# Editing a helical minibinder against protein adenylyltransferase

A phenylalanine, set with a leucine and a valine near the start of a helix, marks the site on protein adenylyltransferase examined here. Beside this hydrophobic patch lie a proline-containing loop, several glutamates and, across a strand, a lysine. The binder is an 89-residue minibinder that faces the site with its third and fourth helices and the loop between them.

Target sequence, possibly one domain of the protein: MEMNKNNFKFKKTEIGLIPEDWEVVKYIKVLKKLKPILEREFKVSKIGLFGSVVRNEQSQDSDIDIIVEFSEPIGLKFVELAEFLEKKLGRKVDLVSSKGISPYIKPYIEKEVIYI

Starting binder sequence: MSKKEKKEKIKLEKFLKFVKELLELFKKGEYEKAEEKLKENAEIFKDDKRIQRDIKFFADFGGNEEYIPELIEELKVQIKDLEEKLKKM

Structure prediction before any mutation:
């Protein structure tokens, strides 16, 4: 859902309204398109964006922080998934599993994550 | 097989040995030793970005006791995948 206040377009997300012209919006659109492939080929059950990109604080050299959950063990495909996402998003990816995140840090990530 | 391919195969055999040792350490509940092995191999493989992603993936799971049973299953699948890859080389 988009809202147009003060001649700006907004995109509704799980963390609130964000301007449509933010870089993260294009990544959301790409990941939504890729979701069937991610589920089928990489066993991804849940995928989200977090970190500087969702706060629009990224530099040109910042990695895209992506959190994933898998429905089953994936073995060597973890590296393949990271490389696949880098190709599709056009930018380096810092890929983390939700199950590998420290319970002390996880609440802070959950406050800002945009799940696809 | 080229010299580059032989070097890559030797590296993957070394990595496979590490993953097998790591699996046994986690199965035995020797988590401190598992952490030490992870750190050692992060240094051994410091110039291989793909292996570094795998080591970080293992270290992230291994630092959260709740998910150690799932890490054990991941390591088993990793070993199976590595053995199949090496067989084709």

All structures and binding effects described here are computed, and none has been measured. Each design is made from the best one so far, called the current lead, and is compared with it. The starting binder is the first lead.

## 1. R50V and R53Y

Two arginines on binder helix 3 are replaced. R50 rests against target V79 and forms a salt bridge with E83. R53 contacts target V79 and A82, pairs with E86 and hydrogen-bonds to the backbone of V93.

Together the edits are predicted to destabilize the complex severely, and they are dropped. No reliable binding pose emerges. Neither valine nor tyrosine can form a salt bridge, so lost charge pairing is a likely cause, although the two effects cannot be separated.

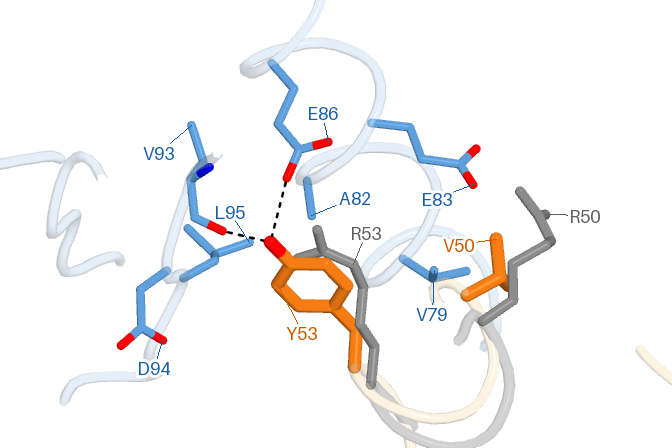
R50V and R53Y near target V79, A82, E83, E86 and V93, with old side chains in gray, new ones in orange and target residues in blue. Dashes in these pictures mark polar contacts in a single prediction; some don't hold up in repeat predictions, and the text doesn't count them.

## 2. D81N

Binder D81, on helix 4, lies against target L76 and hydrogen-bonds to its backbone.

Asparagine here is predicted to be strongly deleterious, and the binder can no longer be placed with confidence. The side chains are similar in size, which points to charge. Backbone NH groups at the start of a helix, where target L76 sits, generally favor a carboxylate over a neutral amide. D81 stays.

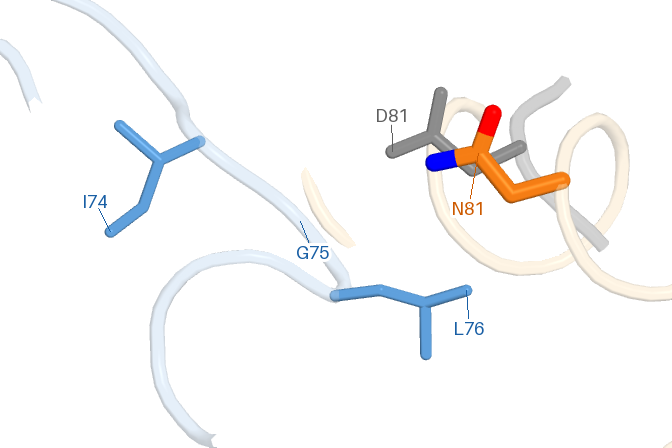
D81N beside target I74, G75 and L76.

## 3. E74A

Binder E74, also on helix 4, lies along target P73 and hydrogen-bonds to the backbone of I74 and G75.

The edit is predicted to diminish binding sharply and is rejected. The model finds no convincing arrangement of the two chains. Alanine cannot make side-chain hydrogen bonds, so the binder probably loses an anchor on the target loop.

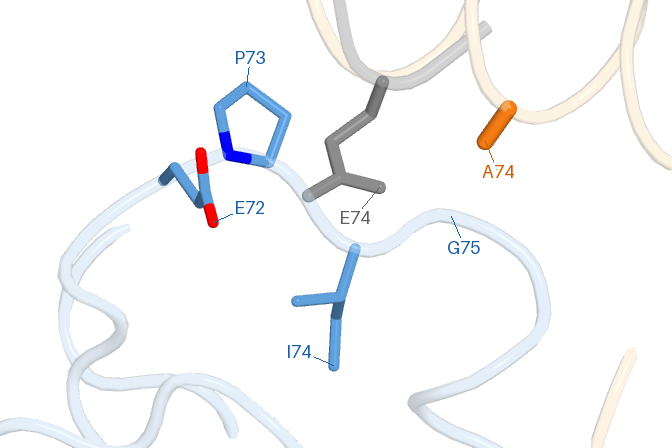
E74A beside the target loop from E72 to G75.

## 4. L82V

Binder L82, farther along helix 4, makes a hydrophobic contact with target L76.

The predicted effect is neutral. Valine still reaches target L76, suggesting that a smaller nonpolar side chain suffices at this end of the interface. With nothing gained, the current lead keeps leucine.

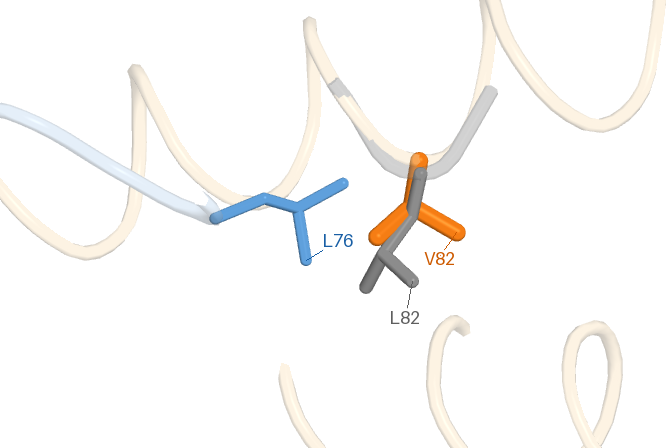
L82V next to target L76.

## 5. E73D

Binder E73, on helix 4, only grazes target P73.

Shortening it is predicted to be harmless, with no benefit either. Aspartate keeps the charge and the same marginal contact, so side-chain length appears to matter little here. The edit is not carried forward.

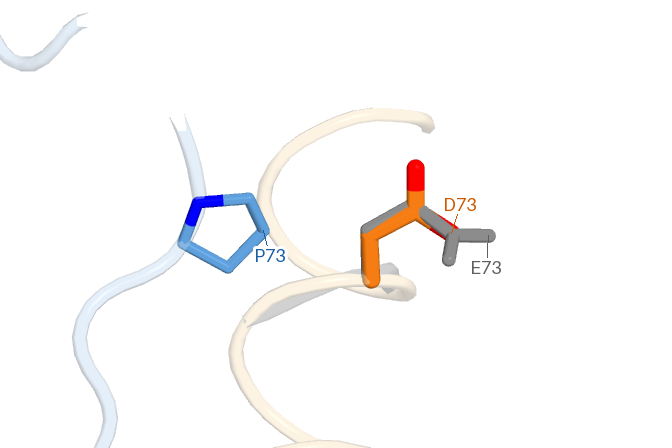
Binder edit E73D near target P73.

## 6. G63K and Y67K

Binder G63 ends helix 3 and has no consistent contact with the target. Y67, in the following loop, leans on target K99.

The two lysines are predicted to be very harmful, leaving the pose uncertain, and both are discarded. Added positive charge may repel target K99. Losing glycine could also strain the turn out of the helix, and this design cannot distinguish the explanations.

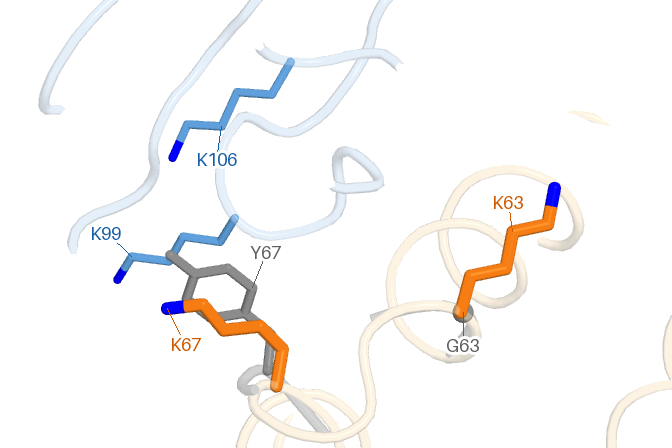
G63K and Y67K with target K99 and K106.

## 7. E74D

This edit shortens binder E74 by one methylene while keeping the carboxylate that bonds to the backbone of target I74 and G75.

A large destabilization of the complex is predicted, with no dependable pose. Charge alone is evidently not enough. Aspartate probably cannot reach the target loop while the rest of helix 4 stays seated, and glutamate is retained.

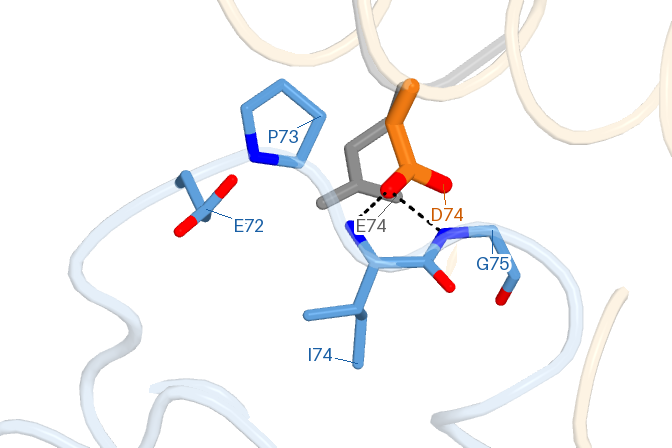
E74D alongside target E72, P73, I74 and G75.

## 8. R50L

Binder R50, which contacts target V79 and pairs with E83, is now replaced on its own.

Leucine is predicted to be highly deleterious and is not adopted. Again the binder has no well-defined placement. Leucine could in principle cover target V79 but offers nothing to E83, so the salt bridge is probably the important part. Losing R50 could likewise be enough to explain design 1.

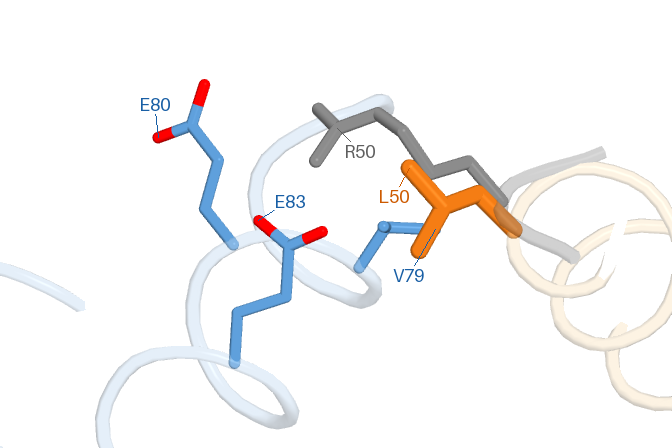
R50L facing target V79, E80 and E83.

## 9. E70D

Binder E70, early in helix 4, lies against target K99 and forms a salt bridge with it.

The edit is predicted to stabilize the complex, and this design becomes the current lead. Aspartate keeps both interactions. Elsewhere, binder R53 gains contact with target F78, while binder F57 loses contact with target F70. A shorter side chain may hold the salt bridge with less loss of flexibility, but the contacts do not clearly explain the gain.

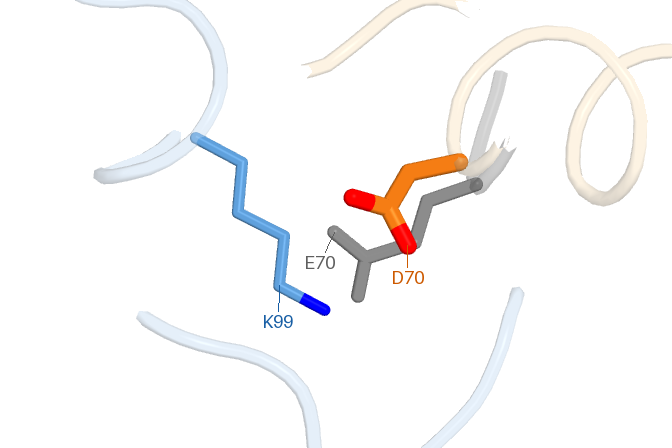
E70D next to target K99.

## 10. D60E and F61I

These neighbors lie late in binder helix 3. D60 touches target G100, and F61 rests on target S97 and K99.

The pair is predicted to boost binding substantially, and both edits enter the current lead. E60 and I61 keep the same partners, while binder N64 gains a hydrogen bond to the backbone of target K99. A more compact side chain at 61 may let the loop settle closer, and glutamate generally suits a helix better than aspartate. Neither edit can be credited alone.

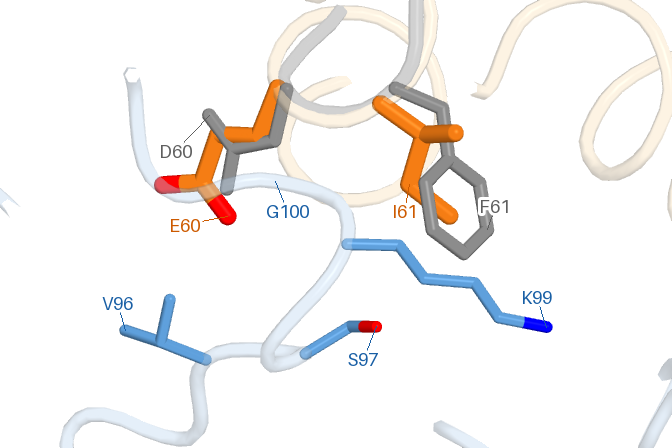
D60E and F61I against target V96, S97, K99 and G100.

## 11. Y67E and I79V

Binder Y67 contacts target K99 from the loop, whereas I79, on helix 4, makes no lasting contact with the target.

This combination is predicted to be neutral and is not kept. E67 still lies against target K99, though without a salt bridge, and V79 of the binder stays out of the interface. The aromatic ring at 67 appears dispensable.

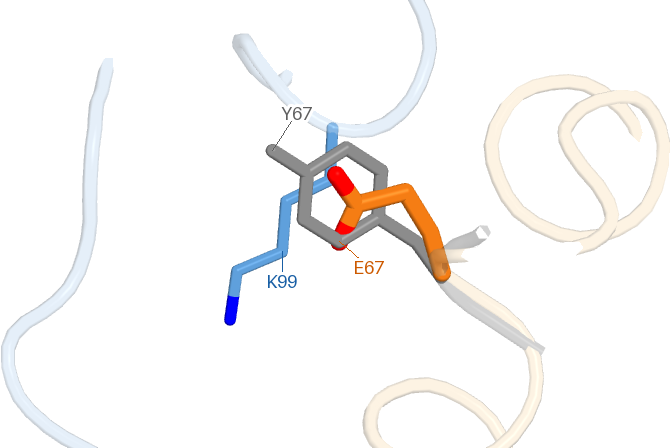
Y67E beside target K99.

## 12. E5A and Y67E

The replacement of binder Y67, which touches target K99, is now combined with an edit to E5, on helix 1 and outside the interface.

Predicted binding is essentially unchanged, so the current lead stands. A5 does not engage the target, and E67 again contacts target K99. A second acid near this lysine may add little because binder D70 already pairs with it.

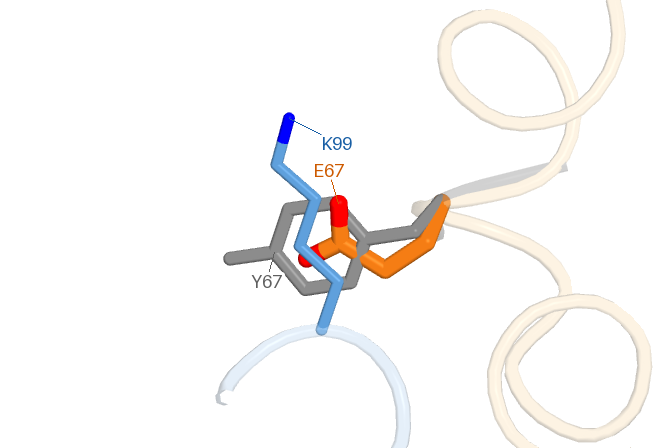
Y67E and its target neighbor K99.

## 13. D54L

Binder D54, in the middle of helix 3, makes only glancing contact with target F78 and V79.

Leucine is predicted to be beneficial and joins the current lead. It packs against both target residues, while binder R53 gives up its contact with V79. The likely reason is that a nonpolar side chain now covers the hydrophobic patch, where a carboxylate would shed water without finding a polar partner.

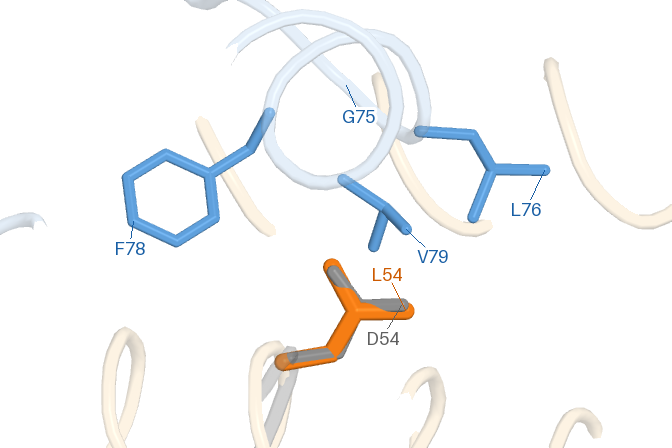
D54L at target G75, L76, F78 and V79.

## 14. I61N

Binder I61, introduced in design 10, sits against target S97 and K99.

Asparagine is predicted to diminish binding, so isoleucine remains. N61 merely brushes target S97, K99 and G100. Binder N64 loses its hydrogen bond to the K99 backbone and binder F57 its contact with target F70, although binder R53 regains target V79. Both phenylalanine and isoleucine pack at this position, suggesting that it needs nonpolar bulk.

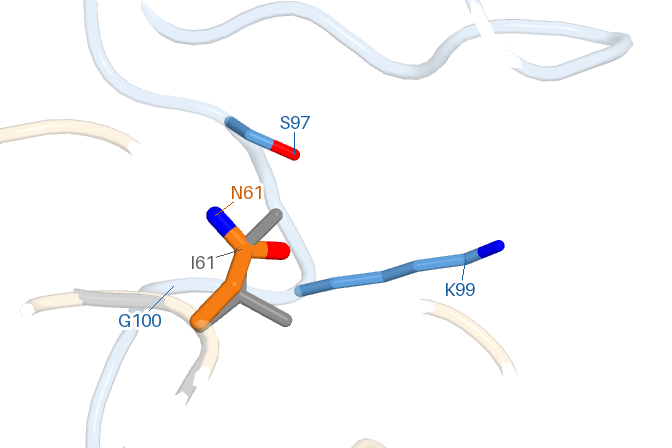
I61N near target S97, K99 and G100.

## 15. D70N and E74H

Two acids on binder helix 4 are replaced. D70 pairs with target K99, and E74 contacts target P73 and bonds to the backbone of I74 and G75.

The design is predicted to destabilize the complex greatly and is set aside. N70 touches target K99 without a salt bridge. H74 contacts target P73 and I74 and keeps the bond to I74, but not to G75. Binder Q78 also loses its bond to target G75, and binder F57 its contact with I74. Added packing by binder E73, V77 and Q78 apparently does not compensate. The lost polar interactions are the probable cause, though each edit's share is unknown.

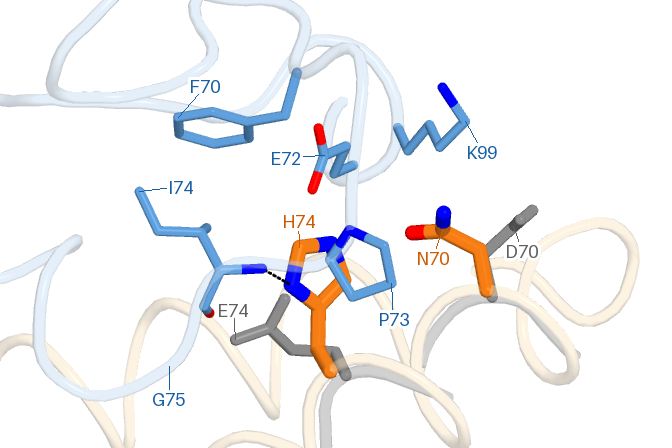
D70N and E74H with target F70, P73, I74, G75 and K99.

## 16. E74K

This edit reverses the charge of binder E74, the hydrogen-bond partner of the target backbone at I74 and G75.

Lysine is predicted to be severely harmful, and no trustworthy pose is obtained. It has the length to reach the loop but cannot accept hydrogen bonds from backbone NH groups. Taken with alanine, aspartate and histidine, this suggests a need for both reach and a carboxylate. E74 is kept.

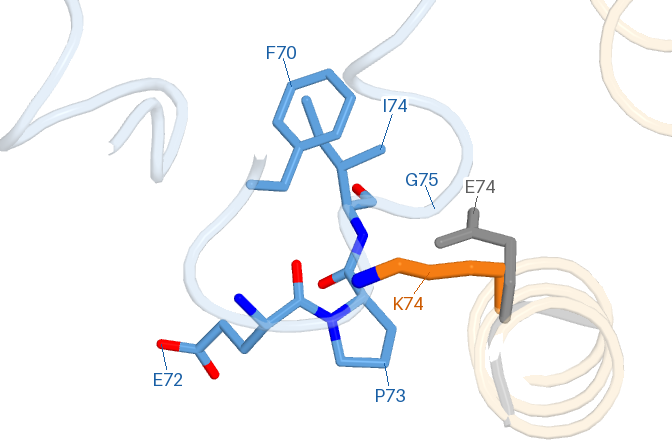
E74K, laid onto the pose of the earlier design, with target F70 and E72 to G75.

## 17. V77I

Binder V77, on helix 4, rests on the ring of target P73.

The edit is predicted to be neutral and is not retained. Isoleucine makes the same contact, and its extra carbon appears to find nothing further to cover.

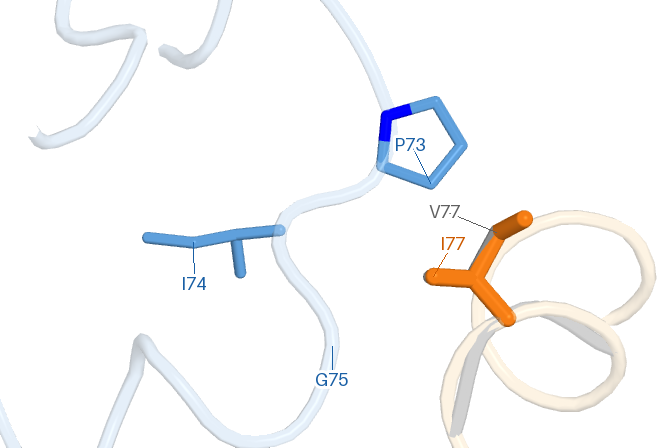
V77I beside target P73, I74 and G75.

## What the predictions favor

The best binder overall is design 13, which carries D54L, D60E, F61I and E70D. It has a confidently modelled interface and is predicted to bind much better than the starting design.

Final binder sequence: MSKKEKKEKIKLEKFLKFVKELLELFKKGEYEKAEEKLKENAEIFKDDKRIQRLIKFFAEIGGNEEYIPDLIEELKVQIKDLEEKLKKM

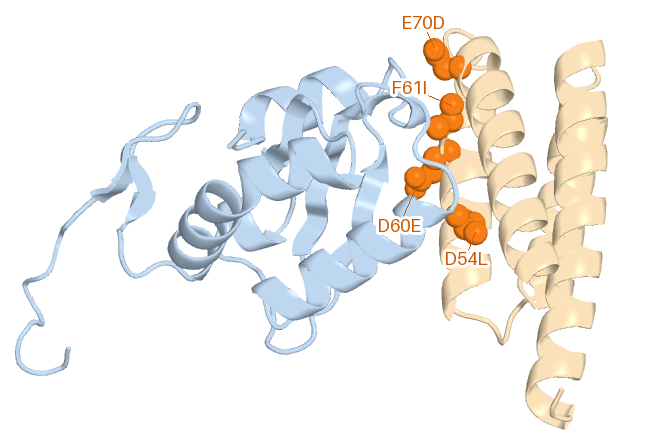
The final complex, with the target in pale blue, the binder in pale orange and side chains that differ from the start as orange spheres.

The predictions favor a nonpolar center surrounded by precisely placed charges. On binder helix 3, leucine at 54 covers target F78 and V79, and isoleucine at 61 fits against target S97 and K99, in a lead that also has glutamate at 60. Binder F57, never edited, contacts target F70, I74, F78 and S97. Aspartate at 54 and asparagine at 61 are less favorable.

The target's acidic side is best met by positive charge. Binder R50 pairs with E83, R53 with E86 and K56 with D94, though only R50 is tested alone. Target K99 favors an acid at binder position 70, with aspartate preferred to glutamate.

The target backbone from I74 to L76 appears especially demanding, calling for glutamate at binder position 74 and aspartate at 81. By contrast, positions 73, 77 and 82 tolerate conservative edits, and 67 accepts glutamate. The changes to avoid are shortening, neutralizing or reversing the acid at 74, neutralizing D81, making position 50 hydrophobic, and placing lysines at 63 and 67 together.